The target is StrF, a streptomycin biosynthesis protein from Bacillus. The site spans a helix, neighbouring strands and nearby loops, and the binder is a nanobody. Every structure and binding outcome described here is predicted by computation, not measured.

Target sequence: MNSYNKTILFITCVSNEDLYQLCLHHIRKLKIPPSFNIEFLSLKNVNSMASGYNQALQHKSKYKVYLHQDTFITEENFLTYLLNFFNQYKKVGLIGLAGCKKIPSNGIWWDGEELVGKVIDCRFKEPYLLNFDKNVDQFNSKLEIVQAIDGFLMATQYDVRWKEEWFDGFHFYDTSQSLEFQKNGYLVGVPIQQMAWSKHGENFKGNYQLDYIEYERNRQIFLNKYQNYI

Starting nanobody: DVQLVESGGGLVQAGGSLRLSCAASGFTLGDEPLYWGRQAPGKGREWVSDIIPDGNKAYYASSVKGRFTISRDNAKNTLYLQMNNLKPEDTALYYCVKEHEQDPISRLVWGQGTQVTVSS

Co-folded model of the target and the binder:
């Protein structure tokens, strides 16, 4: 137990090893706070994000960073900022890099009116800055309290089980987990970023395609389970 | 077992040069990534430079680019860091780092390091 408070575990579901190696390359470049241990859990052949991520909960590390294989952390001080927020705000259990203060009635967080955070969106041919932190003065040191965050990066200081029994695929596990932290009495936050701290959705020539049938199935499950919270 | 042994550190005047070595055992250097990191007094550990296993590409932290050169000798299973035009802010414990695969968890492994002290 003497290393529990000084361990950061990075967790990624891996289906594309080349993308994961780029993800790891960016993690290697991060400044590591003094006396911290960095560990990695790569989850292969998972049936769902939630079921994969639940495997991380048996591992004894206070800090867990769940991120997609194509989330590239570009802010070298990311770990220092993350730890400062968790140490300053003991009620904050979950931090993401983009989200919404209120989930709209359709359950789709990015359709909300009060969006927070930044990310360089690489899902399409030309990288595009998604920037919701306009007109603010306190970058990198301010944490906004939100209702939901996107799953491309989800960092925790407390363990809360992922609802794998409801979200058995690759959609809505993140919005669900955001609400599960709140049901457990924790706050969810997004830092105000001076520059985007991450790139997400790197693919070759913008080949991203949404499975509309599977997405809609999960959206209906989300609304059914969480209607009283949104 | 993976072992990493650094050498070549020392005291040097600003503007001087040093060449660091990392002797690796327990794996084949050309097959797996190995990189240099450093830790300045009172600071966290930071990445300095890496070289991909089968490529010709080397990458550098912005603070050392143009002054440091990473290289490897696969026959000796040894990684090198040539440090030129050293500055006082380069003072640190320098170590080589490997991502050590363990089932199910991988973790960073580094040697004891070699001290570099740059006097002004």
């Amino acid at each position: 137990m003497n290393s529990y408070n000084k361990t950061i575990l990075f967790i990624t579901c891996v289906s594309n090893e080349d993308l994961y190696q780029l993800c790891l390359h960016h993690i290697r470049k991060l400044k590591i706070p003094p006396s911290f241990n960095i560990e990695f859990l790569s989850l292969k052949n998972v049936n769902s994000m939630a079921s994969g991520y639940n495997q991380a909960l048996q591992h004894k590390s206070k800090y867990k960073v769940y991120l997609h294989q194509d989330t590239f952390i570009t802010e070298e001080n990311f770990l220092t900022y993350l730890l400062n927020f968790f140490n300053q705000y003991k009620k904050v259990g979950l931090i993401g890099l983009a989200g919404c203060k209120k989930i709209p009635s359709n359950g789709i967080w990015w359709d909300g009116e009060e969006l927070v955070g930044k990310v360089i969106d690489c899902r399409f041919k030309e990288p595009y800055l998604l920037n919701f932190d306009k007109n603010v003065d306190q970058f990198n040191s301010k944490l906004e309290i939100v209702q939901a965050i996107d799953g491309f990066l989800m960092a925790t200081q407390y363990d809360v089980r992922w609802k794998e029994e409801w979200f058995d695929g690759f959609h809505f596990y993140d919005t669900s987990q955001s609400l599960e932290f709140q049901k457990n009495g924790y706050l969810v936050g997004v830092p105000i970023q001076q520059m985007a701290w991450s790139k997400h959705g790197e693919n070759f020539k913008g080949n991203y395609q949404l499975d509309y049938i599977e997405y809609e199935r999960n959206r209906q499950i989300f609304l059914n389970k969480y209607q009283n919270y949104i | 077992d993976v072992q990493l042994v650094e050498s070549g550190g020392g005291l040097v005047q600003a503007g001087g040069s040093l060449r660091l070595s990392c002797a690796a055992s327990g794996f084949t250097l050309g097959d797996e990534p190995l990189y240099w990191g450093r830790q300045a007094p009172g600071k966290g550990r930071e990445w300095v430079s890496d070289i991909i296993p089968d490529g010709n590409k080397a990458y550098y932290a912005s603070s050392v680019k143009g002054r440091f050169t990473i290289s490897r000798d696969n026959a000796k299973n040894t990684l090198y860091l040539q440090m030129n035009n050293l500055k006082p802010e380069d003072t640190a414990l320098y170590y080589c780092v490997k991502e050590h695969e363990q089932d199910p968890i991988s973790r960073l492994v580094w040697g004891q390091g070699t001290q570099v002290t740059v006097s002004s």

Numbering is sequential along each chain, with no antibody scheme. Initially, the binder's CDR3 loop lies along the target strand from Ile38 to Leu41, while binder Tyr35, Trp47 and Glu99 meet Arg28 on the target helix. Each step modifies the parent, the best design so far.

## Step 1: P104G

Binder Pro104 in CDR3 only grazes target Phe40 and Leu41. What does glycine do here?

Predicted affinity rises, and P104G is kept. Gly104 forms a backbone hydrogen bond with target Ser42, although binder Leu108 loses its backbone bond to target Ile38 and its contact with Phe40. Removing proline frees a backbone NH and relaxes the chain, probably helping it pair with the strand.

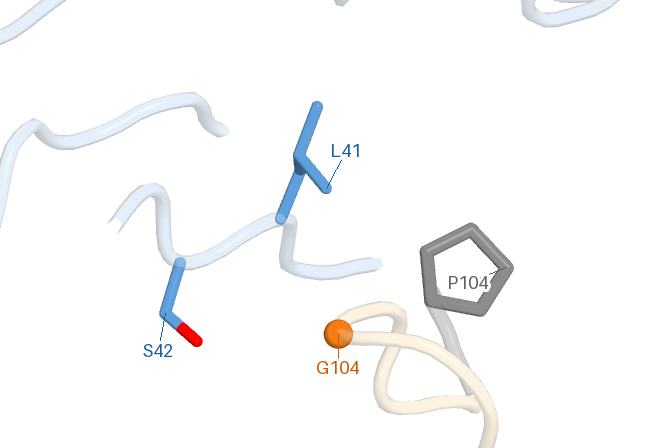
P104G beside target Leu41 and Ser42, with the old side chain gray, the new one orange and target residues blue. Throughout, dashed lines are the polar contacts of just the one model drawn; the text goes by what most predictions agree on, which may be fewer bonds.

## Step 2: E99F

Binder Glu99 in CDR3 forms a salt bridge with target Arg28 and touches Phe40. How does phenylalanine compare?

It comes out behind in the prediction. Phe99 contacts target Leu24 and Phe40, while binder Asp50 pairs with Arg28 and binder Asp54 nears the like-charged target Asp18. The hydrophobic contact apparently cannot replace the original salt bridge.

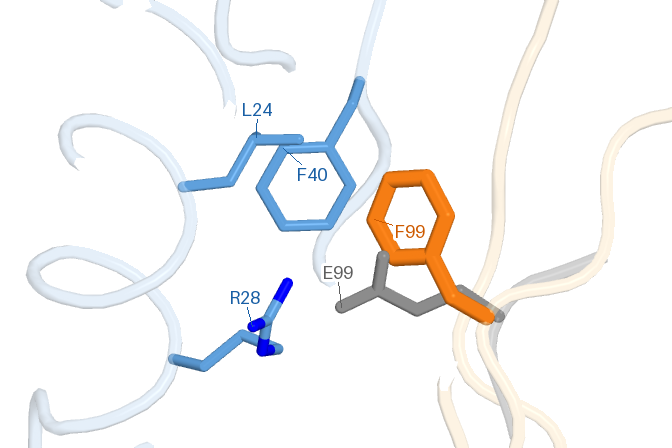
E99F with target Leu24, Arg28 and Phe40.

## Step 3: Y35D

Binder Tyr35 in CDR1 rests against target Arg28. What happens with aspartate?

Predicted affinity falls, even though binder Asp35 and Asp50 both gain salt bridges to Arg28. An aromatic ring against the arginine may be worth more than extra charge near binder Glu99.

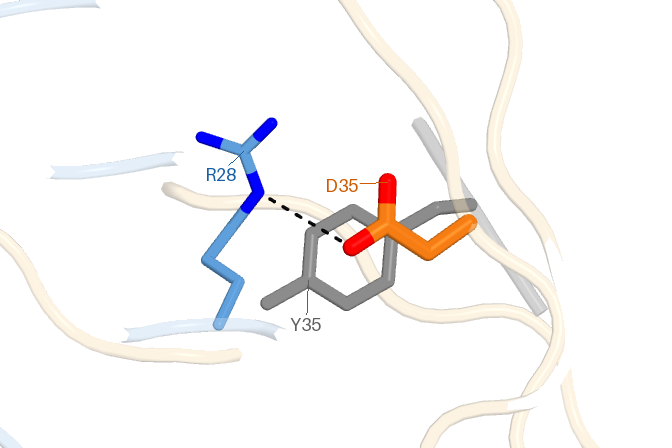
Y35D beside target Arg28.

## Step 4: Y35E

What if the longer glutamate replaces binder Tyr35 against target Arg28?

The variant is a far poorer predicted binder. Glu35 makes a salt bridge with Arg28, and binder Leu108 shifts from target Ile38 to Phe40. Both acids pair with the arginine yet lose, suggesting that the ring's packing matters.

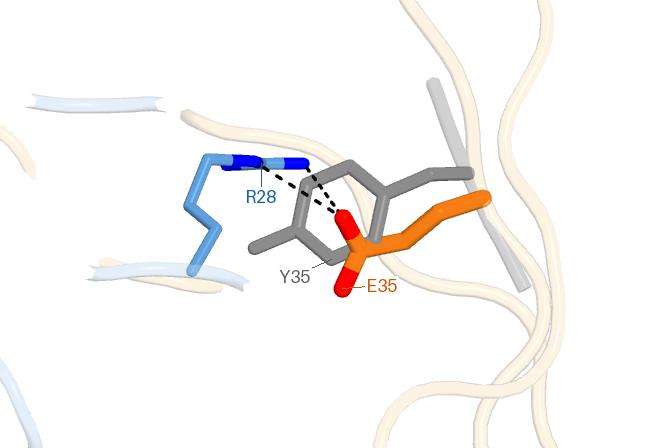
Y35E beside target Arg28.

## Step 5: I105Y/S106Y/R107K

In CDR3, Ile105 touches target His59, Ser106 bonds to the backbone of target Phe40, and Arg107 forms a salt bridge with target Glu39. How do two tyrosines and a lysine fare?

Predicted affinity is lower. Tyr105 adds contacts with target Leu9 and Leu41, and Tyr106 keeps the backbone bond, but Lys107 touches Glu39 without a salt bridge. Binder Asp50 loses a hydrogen bond to target His25, and binder Glu99 leaves Phe40. The rings may be too bulky, though no substitution is isolated here.

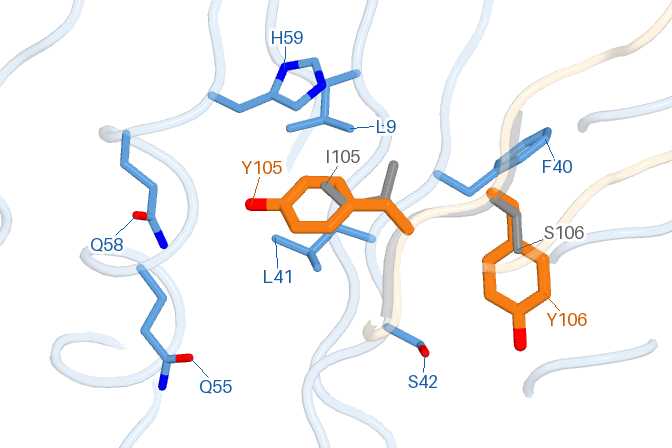
I105Y/S106Y among target residues including Leu9, Phe40, Leu41 and His59.

## Step 6: G104N/I105P/R107G

Binder Gly104, Ile105 and Arg107 engage target Ser42, His59 and Glu39, respectively. What follows from asparagine, proline and glycine?

Predicted affinity falls sharply. The binder cannot be placed reliably, so its new contacts are unknown. Proline may distort the strand pairing, and glycine removes a charged side chain, but the effects cannot be separated.

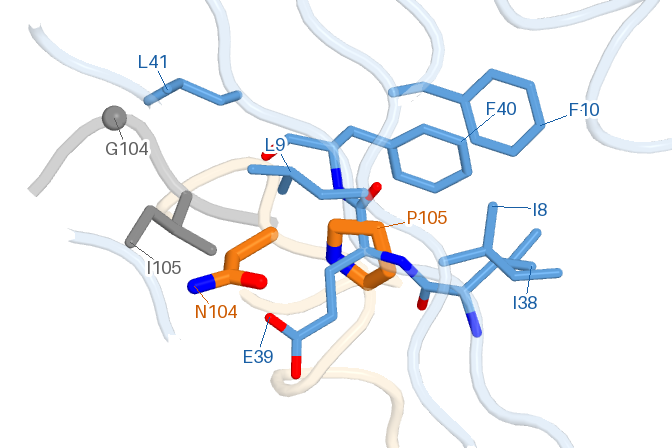
G104N/I105P laid onto the parent's pose, near target Glu39, Phe40 and Leu41.

## Step 7: E99Y

Binder Glu99 touches target Phe40 and pairs with Arg28. Where does tyrosine leave the design?

It comes out far behind in the prediction. Tyr99 touches both residues, but the salt bridge to Arg28 passes to binder Asp50. As with phenylalanine, losing the acid at 99 is the likely cost.

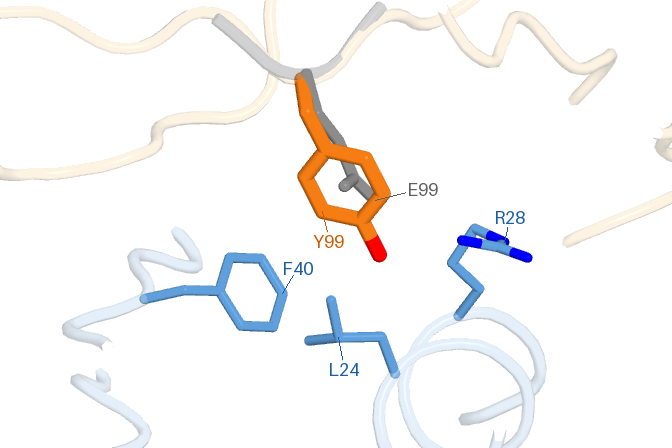
E99Y with target Leu24, Arg28 and Phe40.

## Step 8: R107K

Binder Arg107 forms a salt bridge with target Glu39. What does lysine do on its own?

Predicted affinity is about the same, and the parent stays. Lys107 still lies against Glu39 without the bridge, which therefore seems dispensable. This points toward the tyrosines as the trouble in step 5.

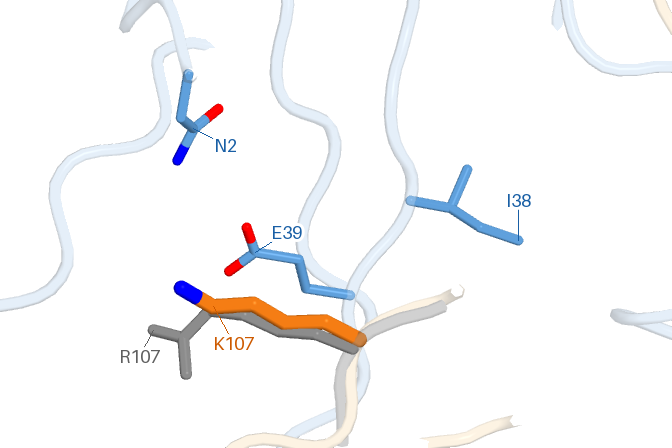
R107K near target Asn2, Ile38 and Glu39.

## Step 9: S106I

Binder Ser106 touches target Phe40 and bonds to its backbone. What is the effect of isoleucine?

The variant is a better predicted binder and becomes the parent. Ile106 keeps both interactions, while binder Glu99 loses contact with Phe40. The contacts alone do not explain the gain, but a beta-branched hydrophobic residue plausibly suits a strand beside an aromatic ring.

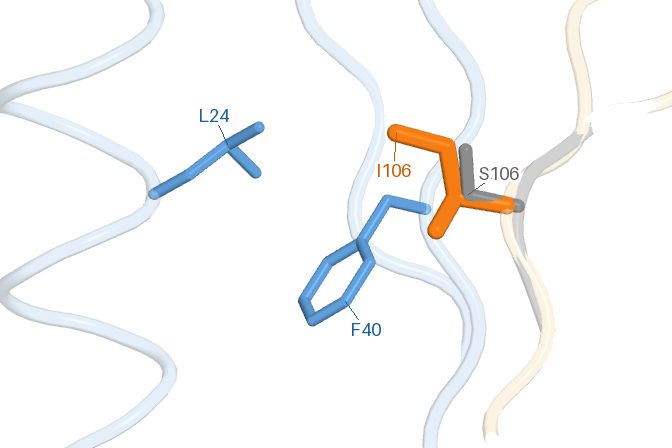
S106I with target Leu24 and Phe40.

## Step 10: N56S/H100D/I105L

Binder Asn56 in CDR2 and His100 in CDR3 have no stable target contact, while Ile105 touches target His59. How do serine, aspartate and leucine compare?

Predicted affinity is higher, and all three are carried forward. Leu105 reaches target Leu41 as well as His59, and binder Gly104 gains another hydrogen bond to target Ser42. Ser56 and Asp100 remain unengaged, so leucine is the likeliest contributor, though it is not tested alone.

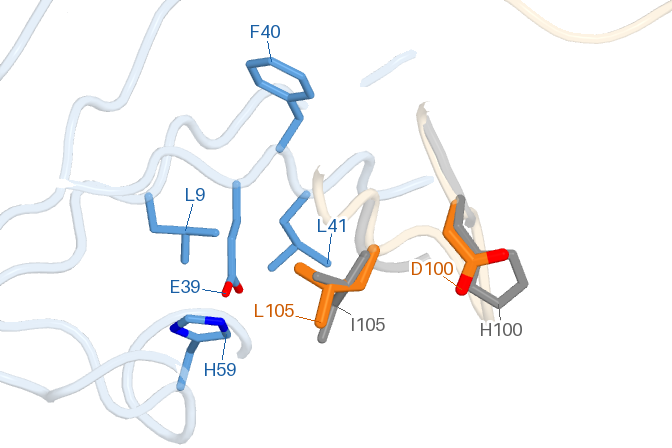
H100D/I105L with target residues including Leu41 and His59.

## Step 11: P53A

Binder Pro53 in CDR2 makes no lasting contact with the target. What comes of alanine?

Predicted affinity holds level, and the parent is retained. Ala53 is also off the interface, which probably explains the indifference.

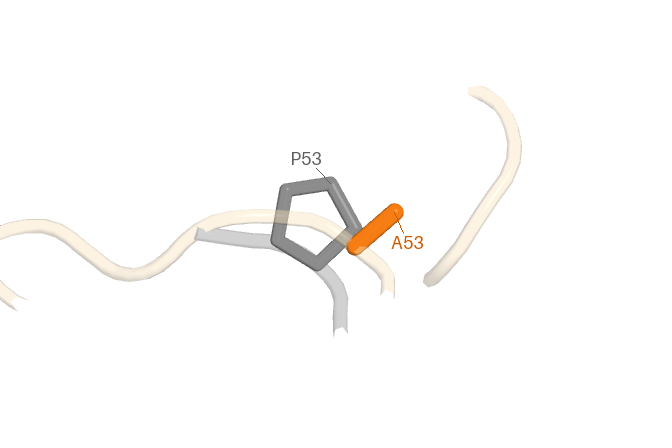
P53A, with no target residue close enough to draw.

## Step 12: L108S

Binder Leu108 in CDR3 sits against target Ile38. How does serine fare?

Predicted affinity falls. Ser108 makes no stable contact, and binder Tyr35 loses its packing against target Arg28. Serine is probably too small and polar to cover this hydrophobic spot.

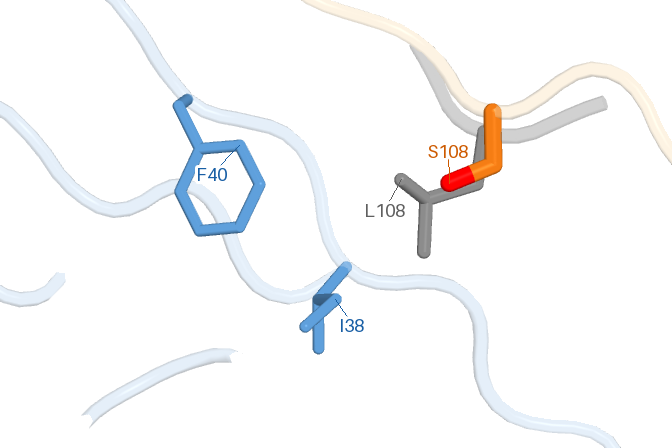
L108S near target Ile38 and Phe40.

## Step 13: E99K

Binder Glu99 still pairs with target Arg28. What happens when lysine reverses its charge?

Predicted affinity is far lower. Lys99 only brushes target Gln21, while binder Asp50 pairs with Arg28 and binder Trp47 gains contact with target His25. All three replacements at 99 remove the acid and lose, and here repulsion may add to the cost.

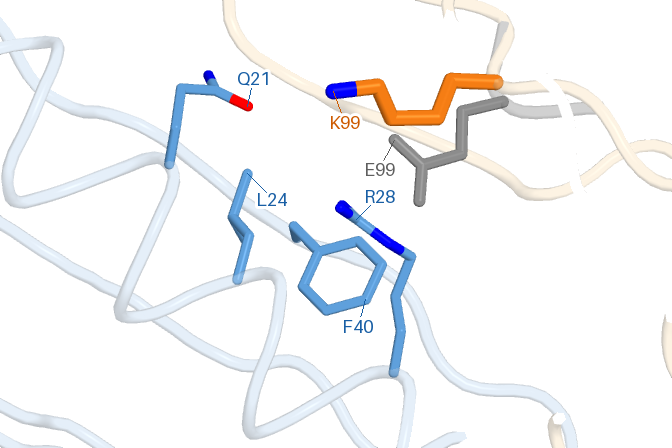
E99K with target Gln21, Leu24, Arg28 and Phe40.

## Step 14: D50T

Binder Asp50 in CDR2 makes only slight contact with target His25. What does threonine bring?

The prediction is essentially a tie, so Asp50 stays. Thr50 has no stable contact, and binder Trp110 now touches target Ile32. With Glu99 present, this second acid appears unnecessary.

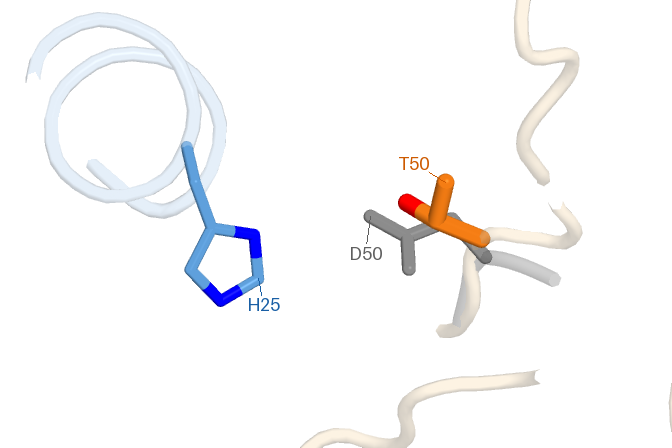
D50T near target His25.

## Step 15: G104Q

Binder Gly104 hydrogen-bonds through its backbone to target Ser42. How does glutamine compare?

Predicted affinity is little changed, and glycine remains. Gln104 preserves those bonds, packs against Ser42 and adds a hydrogen bond to the backbone of target Lys44. The gain in step 1 thus seems to reflect removing proline more than any need for glycine.

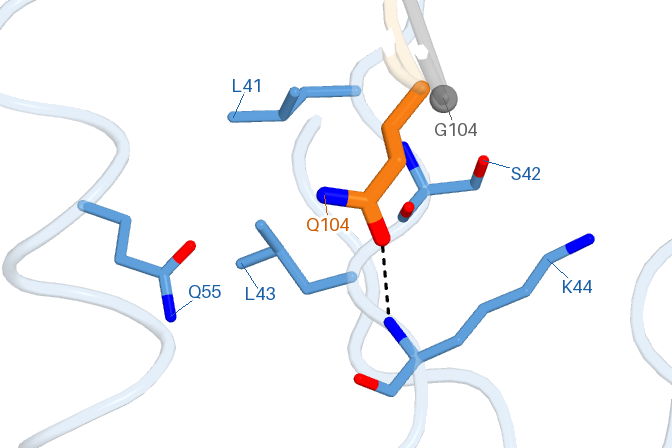
G104Q with target residues including Ser42 and Lys44.

## Step 16: T28N/G30A/Q102V

Binder Thr28 and Gly30 in CDR1 and Gln102 in CDR3 lack stable target contacts. What do asparagine, alanine and valine do?

Predicted affinity stays about level, and none is kept. The new residues also stay clear of the target. Binder Glu99 loses its packing against target Arg28 but retains the salt bridge, apparently the more important interaction.

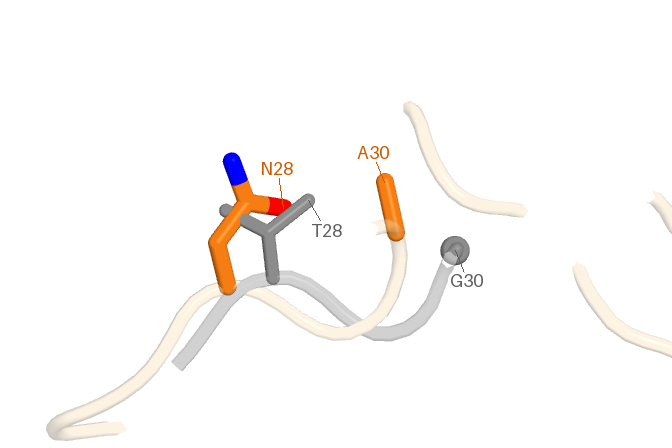
T28N/G30A, with no target residue near enough to show.

## Step 17: P33K/L34V/D103N

Binder Pro33 in CDR1 grazes target Arg28, while binder Leu34 and Asp103 make no stable contact. What results from lysine, valine and asparagine?

The variant comes out ahead in the prediction, and all three are kept. Lys33 packs against Arg28 despite their like charges, Val34 and Asn103 remain unengaged, and binder Glu99 keeps only its salt bridge. These contacts do not clearly explain the gain, and no single substitution can be credited.

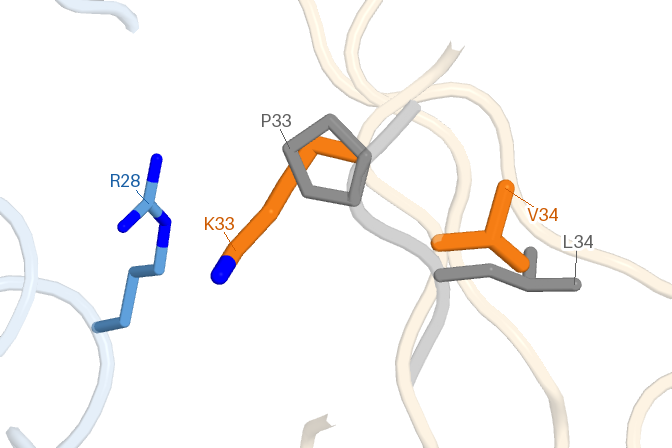
P33K/L34V beside target Arg28.

## The final design

The best design comes from step 17 and carries P33K/L34V/N56S/H100D/D103N/P104G/I105L/S106I. Its predicted affinity is far higher than that of the starting nanobody, and its interface is modelled with confidence.

Final sequence: DVQLVESGGGLVQAGGSLRLSCAASGFTLGDEKVYWGRQAPGKGREWVSDIIPDGSKAYYASSVKGRFTISRDNAKNTLYLQMNNLKPEDTALYYCVKEDEQNGLIRLVWGQGTQVTVSS

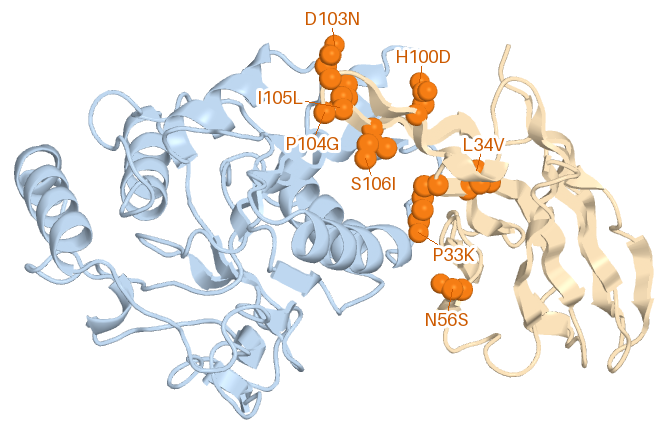
The final complex, with the target pale blue, the binder pale orange and side chains that differ from the start as orange spheres.

## What this target wants

Along the target strand, the predictions favor a CDR3 that pairs backbone to backbone, binder 104 with target Ser42 and binder 106 with target Phe40. Glycine or glutamine serves at 104. Medium-sized hydrophobic side chains suit the neighbouring binder positions: Leu105 against target Leu41 and His59, Ile106 against Phe40, and Leu108 against Ile38. Arginine or lysine at 107 can face target Glu39.

At the helix, the predictions favor meeting target Arg28 with an acid at binder 99 and an aromatic ring at 35. Binder Trp47 against target Arg28 and Lys29, binder Tyr59 against target His25, and a backbone bond from binder Arg45 to target Ile32 also line the interface, though these positions are never varied.

The predictions disfavor aromatic or positive residues at binder 99, acids at 35, serine at 108 and proline at 104. Proline at 105 and paired tyrosines at 105 and 106 are suspect too, although they appear only alongside other substitutions.